User: My target is Fibronectin-binding A from commelinids, possibly just one domain of it.

Target sequence: MNTADVAAEVKCLRRLIGMRCANVYDITPKTYLFKLMNSSGITESGESEKVLLLMESGVRLHTTQYVRDKNTTPSGFTLKLRKHIRTRRLEDVRQLGYDRIILFQFGLGSNAHFVILELYAQGNILLTDSDFNVMTLLRSHRLL

Starting minibinder, 66 residues: QPEADFPGSEERRLWRAYRGTMALLREIERASSPAELRRLVARFRRRYPKSYEGNRHDIEELLAEQ

Predicted starting complex, target first:
């Protein structure tokens, strides 16, 4: 995705602000699925009760209608994401500068966590605390 | 306010720290010698102690492989 594609996708994804993260699944080592649920609970309003958000580091970001085969054993990165963002409300989605970097804010205040997606080649997915300290990386094993 | 407004100077400072953290992690990944690696890790620990702690296991394993 180029920078303009990222800006357009971020604008579309801002409609998801207010939904809660129900779960996270790893699909492949670089592909993660975020299950978001509408906290309002409206089932007949014409709005879906859930949204599936797909992130593939360095490649793509979009919603999907279909659940791909999920790994039966969650990765360590999946478990860290679940620990910090599951049940949290999505509060913001923004592109950072003119870079192919997208920030997702879960929660508010000192308990907020950020998921940062890098869509450039060899990009990563990061989890940070509210002060942007990097708590974990999708590809931390590269430092090994 | 439902939308998070980034406070001007404080948020820019935090964002620069994130970018600085990632830049230094990339240097560590690409270090060409054991001496350079130890120097960069020491700098990372001093400059970004909380981010170092979040990645300590991986960094210490890298140091042990020298």
């Amino acid at each position: 995705m180029n920078t303009a594609d990222v800006a357009a996708e971020v604008k579309c994804l801002r409609r998801l602000i207010g939904m809660r993260c129900a779960n996270v699944y790893d699909i492949t080592p670089k592909t993660y699925l975020f299950k978001l649920m509408n906290s309002s609970g409206i089932t007949e309003s014409g709005e879906s009760e859930k949204v599936l958000l797909l992130m593939e580091s360095g490649v793509r970001l979009h919603t999907t209608q279909y659940v791909r085969d999920k790994n039966t054993t969650p990765s360590g990165f999946t478990l860290k994401l679940r620990k910090h963002i599951r049940t949290r409300r999505l509060e913001d989605v923004r592109q950072l500068g003119y870079d192919r970097i997208i920030l997702f804010q879960f929660g508010l205040g000192s308990n907020a966590h950020f998921v940062i997606l890098e869509l450039y080649a060899q990009g990563n997915i990061l989890l940070t605390d509210s002060d942007f300290n990097v708590m974990t990386l999708l590809r931390s094993h590269r430092l090994l | 306010q439902p939308e998070a407004d980034f406070p001007g100077s404080e948020e820019r400072r935090l964002w620069r720290a994130y970018r600085g953290t990632m830049a230094l992690l990339r240097e560590i990944e690409r270090a060409s010698s054991p001496a350079e690696l130890r120097r960069l890790v020491a700098r990372f620990r001093r400059r970004y102690p909380k981010s170092y702690e979040g990645n300590r296991h991986d960094i210490e394993e890298l140091l042990a492989e020298q």

Where does the binder sit?

Reply: Its helices 1 and 3 face target strands and loops, where hydrophobic L96, I116, L126, F132, V134 and L137 lie among charged residues such as E118 and D131. All structures and binding outcomes here are computed predictions, not measurements.

User: What does the substitution K50->N do?

Reply: Binder K50, in helix 3, rests against target N133. This candidate is predicted to diminish binding. No reliable pose emerges, but asparagine may lack the reach or charge needed here.

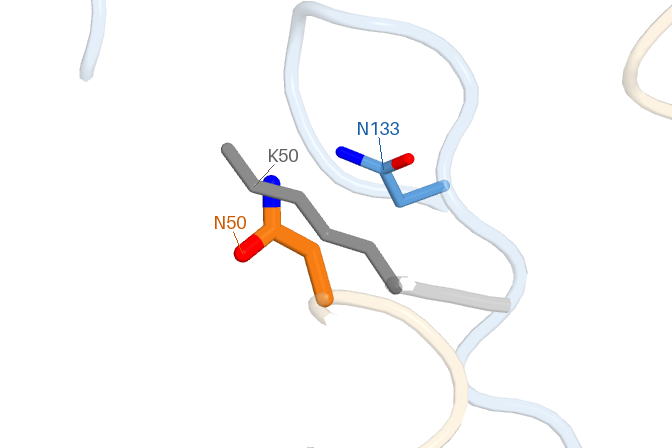
K50->N beside target N133, with the old side chain gray, the new one orange and target residues blue. Throughout, dashed lines are the polar contacts of just the one model drawn; the discussion ignores those that don't recur across predictions.

User: What about Y18->R, E29->V, D58->N and E61->D?

Reply: Y18, in helix 1, lies against target I116 and L126 and hydrogen-bonds to E118. Binder E29 meets target R142, D58 grazes target L143, and E61 has no lasting contact. Predicted binding diminishes sharply, with no dependable placement. Putting arginine's charge on a hydrophobic patch is a plausible cause, though it isn't isolated.

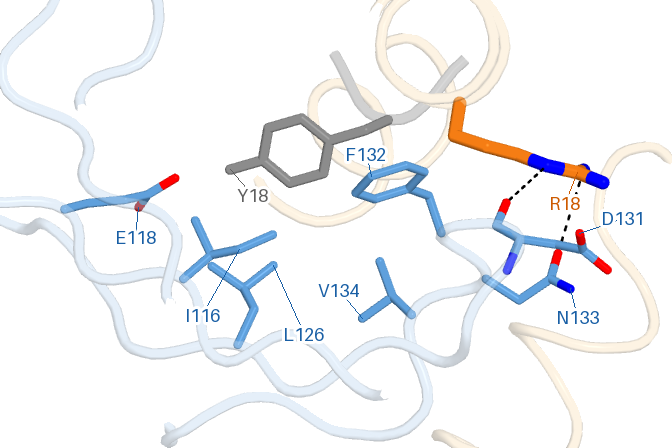
Y18->R among target I116, E118, L126 and F132.

User: And W15->L with S51->P?

Reply: W15, in helix 1, covers target L96 and F132, while S51, in helix 3, hydrogen-bonds to the backbone of target V134. The pair is predicted to diminish binding, and the pose is uncertain. Leucine may cover too little surface, or proline may distort the helix.

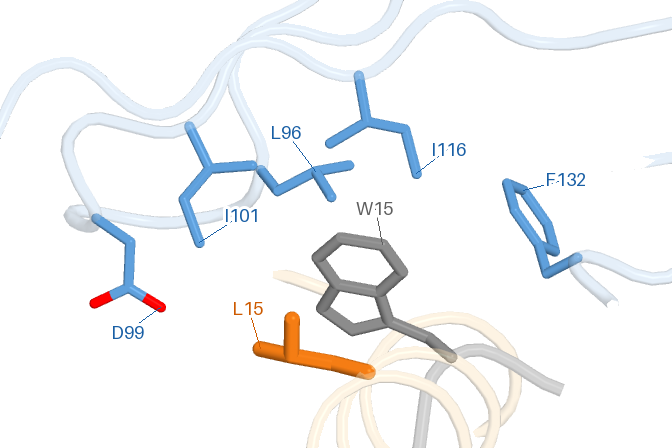
W15->L near target L96, I101 and F132.

User: How do A4->N, E11->V, Y18->W and K50->N fare?

Reply: Loop residue A4 has no steady partner, E11 brushes target F132, and Y18 and K50 make the contacts already described. Expected binding diminishes, without a trustworthy pose. Tryptophan lacks the hydroxyl that meets target E118, but K50->N might account for the loss by itself.

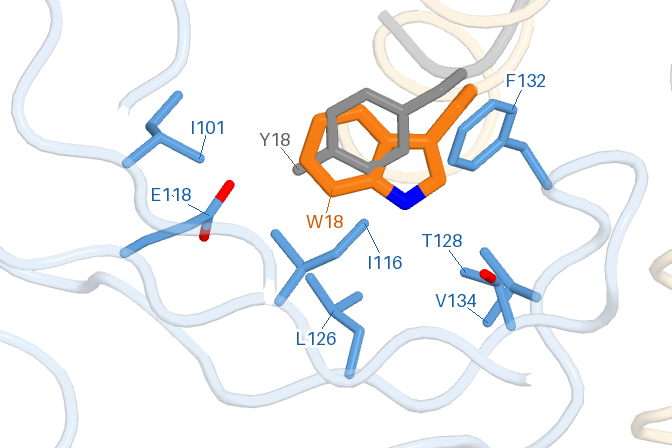
Y18->W among target I116, E118, L126 and F132.

User: What happens with L14->N and L25->F?

Reply: Both sit in helix 1, L14 against target D131 and F132, and L25 just reaching target L137 and L143. Together they are predicted to boost binding, making this candidate the current lead. N14 keeps the same neighbors and F25 settles onto target L137. Binder D5 gains target L96 and G97, while E29 loses target R142. The larger ring may fill a gap, and asparagine may suit its acidic neighbor, but neither can be credited alone.

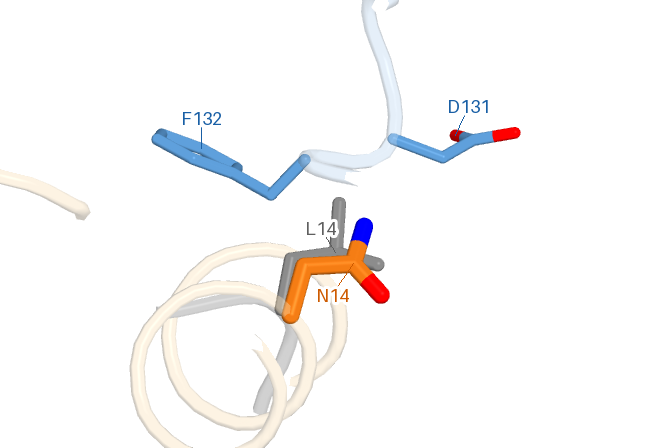
L14->N beside target D131 and F132.

User: What about adding P2->T, N14->R, R26->Y and S51->A?

Reply: In the current lead, loop residue P2 has no steady contact, N14 meets target D131 and F132, R26 only grazes target Y120, and S51 hydrogen-bonds to target V134. Predicted binding gets a boost, so all four carry forward.

The pose shifts. T2 brushes target Y98, R14 keeps the same neighbors, Y26 hydrogen-bonds to target E118, and A51 forms a backbone-to-backbone hydrogen bond with target V134. Binder K50 gains a salt bridge to target D129, while D5 loses its contacts. A better charge match with the target's acidic loop may contribute.

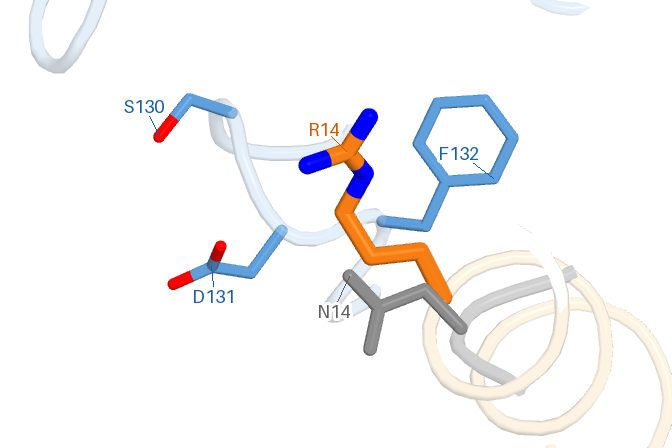
N14->R near target S130, D131 and F132.

User: And F6->L, R19->L, K50->G and L62->F?

Reply: F6 touches target L96, R19 and K50 form salt bridges with target D99 and D129 respectively, and L62 leans on target R139 and L143. This set is predicted to diminish binding greatly. No convincing pose remains, perhaps because both salt bridges are removed.

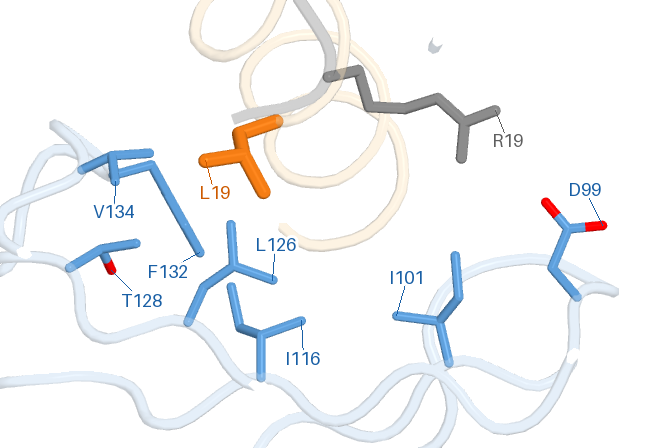
R19->L near target D99, I101 and I116.

User: What does A31->L do alone?

Reply: A31 sits in a binder loop with no steady target contact. Predicted binding diminishes steeply, and the binder cannot be placed reliably. The contacts don't explain this.

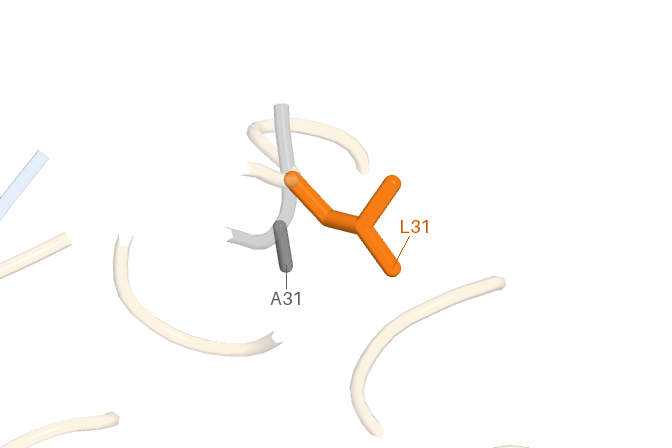
A31->L laid onto the earlier design's pose, with no target residue close enough to draw.

User: And Q66->L?

Reply: Q66 ends the binder chain and has no lasting target partner. The substitution is predicted to diminish binding strongly. L66 finds no partner either. Binder E29 trades target S140 for R139, and M22 loses target N124, but these indirect changes offer no clear explanation.

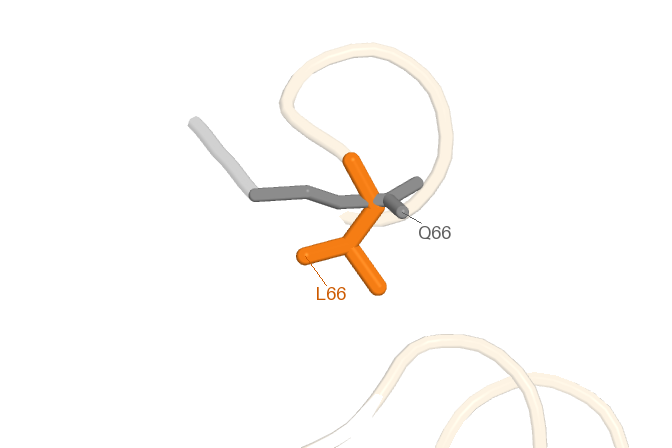
Q66->L, with no target residue close enough to draw.

User: How about T2->A, G8->N, R14->A and A51->S?

Reply: T2 grazes target Y98, G8 has no steady contact, R14 lies against target D131 and F132, and A51 holds target V134. Expected binding is greatly diminished. In a shifted pose, A2 and N8 have no stable partners, S51 still bonds to target V134, and A14 keeps target F132 but loses D131. Removing arginine beside that aspartate may be the cost, though other changes accompany it.

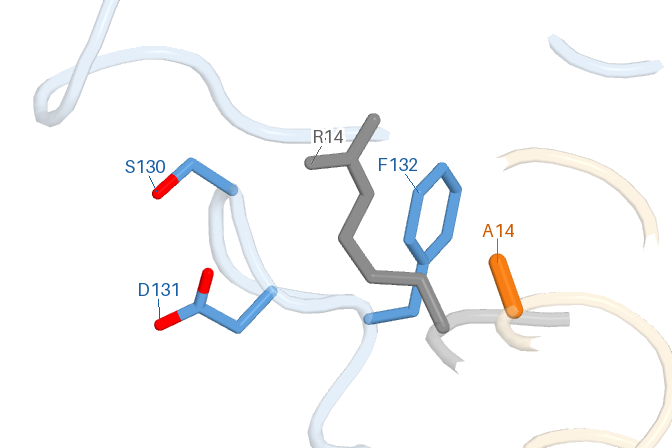
R14->A near target S130, D131 and F132.

User: What of E3->G, E10->L, F25->L and K50->F?

Reply: E3 brushes target Y98, E10 has no steady partner, F25 rests on target L137, and K50 engages target D129 and M135. They are predicted to diminish binding severely, leaving the pose unresolved. Phenylalanine cannot replace a salt bridge, and leucine at 25 made only marginal contact earlier, so either could contribute.

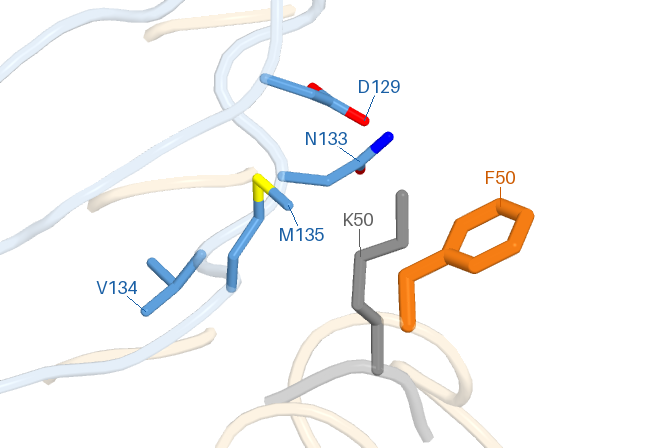
K50->F near target D129, N133, V134 and M135.

User: What about R14->L by itself?

Reply: R14 lies against target D131 and F132. Restoring the original leucine sharply diminishes predicted binding, and no reliable pose appears. This isolates arginine's value in the current lead. Its long chain probably suits the aromatic ring while its charge complements the aspartate, although the starting design did accommodate leucine.

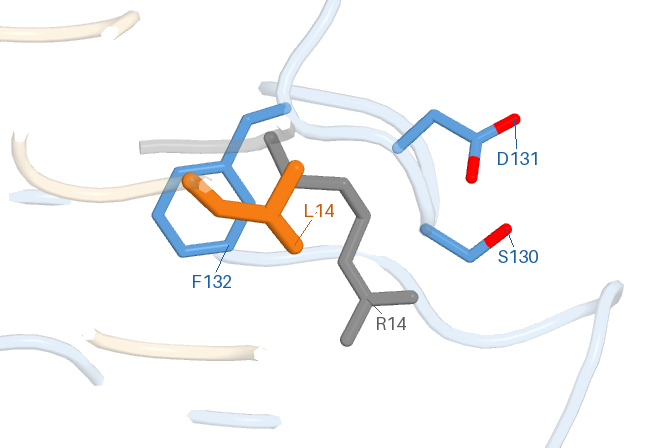
R14->L near target S130, D131 and F132.

User: And E3->D, A17->S, Y18->F and Y26->R?

Reply: E3 skims target Y98, and A17 skims target D131 through N133. Both tyrosines hydrogen-bond to target E118, with Y18 also covering the hydrophobic patch. This candidate is predicted to diminish binding greatly.

The pose moves, and D3 and S17 make no steady contact. F18 touches more residues but loses the hydrogen bond, R26 forms a salt bridge with target E118, and binder K50 loses its bridge to target D129. The added contacts apparently fail to offset the losses, though no single substitution can be blamed.

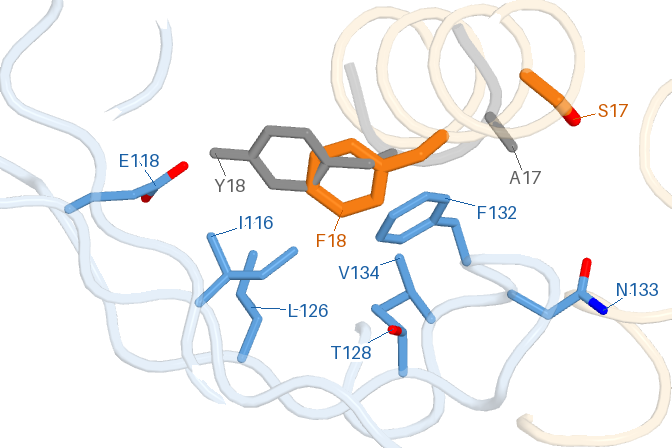
Y18->F and A17->S among target I116, E118, L126 and F132.

User: What does E3->Y do?

Reply: E3, in the binder's opening loop, only just reaches target Y98. Predicted binding is essentially unchanged, and the current lead stays. Y3 finds no steady partner, suggesting that this side chain matters little.

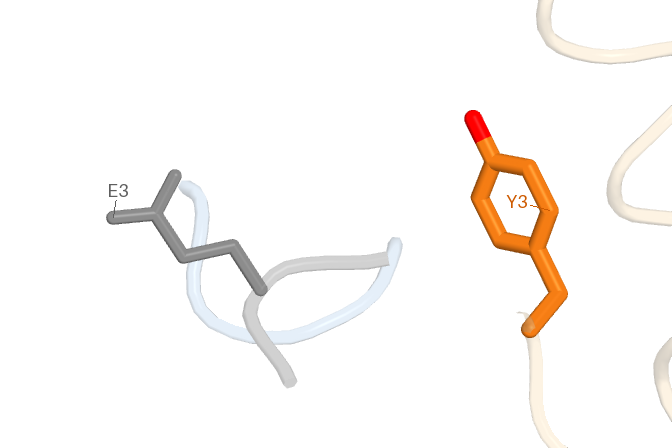
E3->Y with the old binder laid onto the new pose and no target residue close enough to draw.

User: How about D58->M?

Reply: D58, in helix 3, sits against target R139. Methionine is predicted to boost binding and joins the current lead. It spans target L137, L138 and R139. Binder N55 gains a hydrogen bond to the backbone of target M135, although E61 loses its salt bridge to target R139. A flexible nonpolar chain probably suits the two leucines better than a short, charged one.

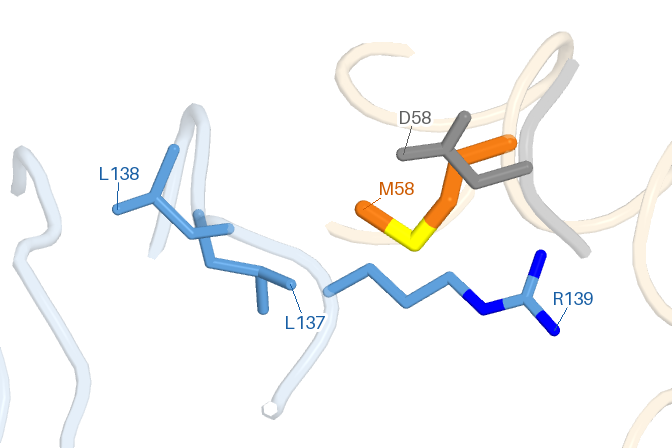
D58->M beside target L137, L138 and R139.

User: And F6->V, G54->N, N55->I and L62->Q?

Reply: F6 now has no steady contact. The G54 backbone bonds to target K80, N55 bonds to the backbone of target M135 and L137, and L62 rests on target R139. The combination diminishes predicted binding. In a shifted pose, V6 stays free and N54 bonds to target V134, but I55 and Q62 make only glancing contacts. Isoleucine's inability to form side-chain hydrogen bonds may be part of the reason.

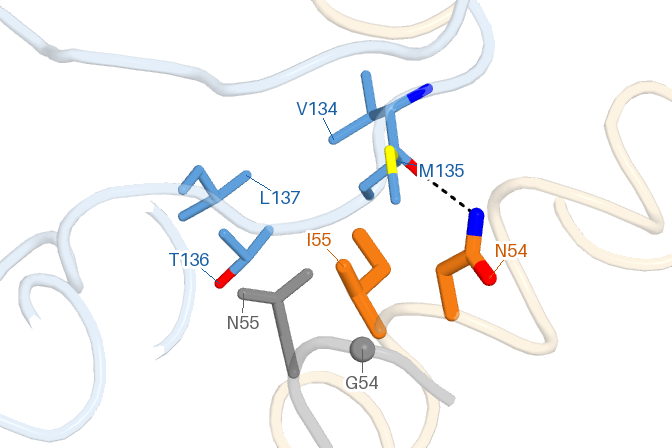
N55->I and G54->N beside target V134, M135, T136 and L137.

User: Which design comes out best overall?

Reply: The one carrying P2->T, L14->R, L25->F, R26->Y, S51->A and D58->M relative to the start. Together these are predicted to boost binding greatly, with a confidently modelled interface.

Final sequence: QTEADFPGSEERRRWRAYRGTMALFYEIERASSPAELRRLVARFRRRYPKAYEGNRHMIEELLAEQ

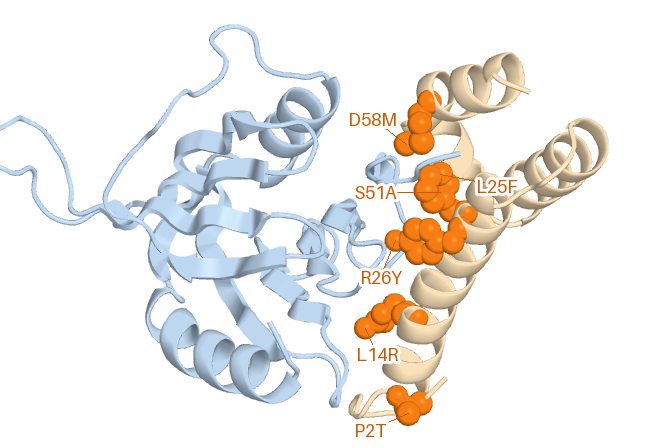
The final complex, with the target pale blue, the binder pale orange and side chains that differ from the start as orange spheres.

User: So what does this target want from a binder?

Reply: The predictions favor a hydrophobic center with polar anchors. On helix 1, that means aromatic W15 over target L96 and F132, nonpolar M22 and F25 on target L137, and tyrosines at 18 and 26 bonding to target E118. On helix 3, small A51 and polar N55 hydrogen-bond to the target's backbone. These preferences rest on contacts and combined substitutions.

Single substitutions give firmer support to long, positive side chains at binder positions 14 and 50, beside target D131 and D129, and to methionine at 58, against target L137 and L138. The predictions disfavor removing those charges, replacing binder Y18 or N55, and placing leucine at 31 or 66, even though neither position steadily touches the target.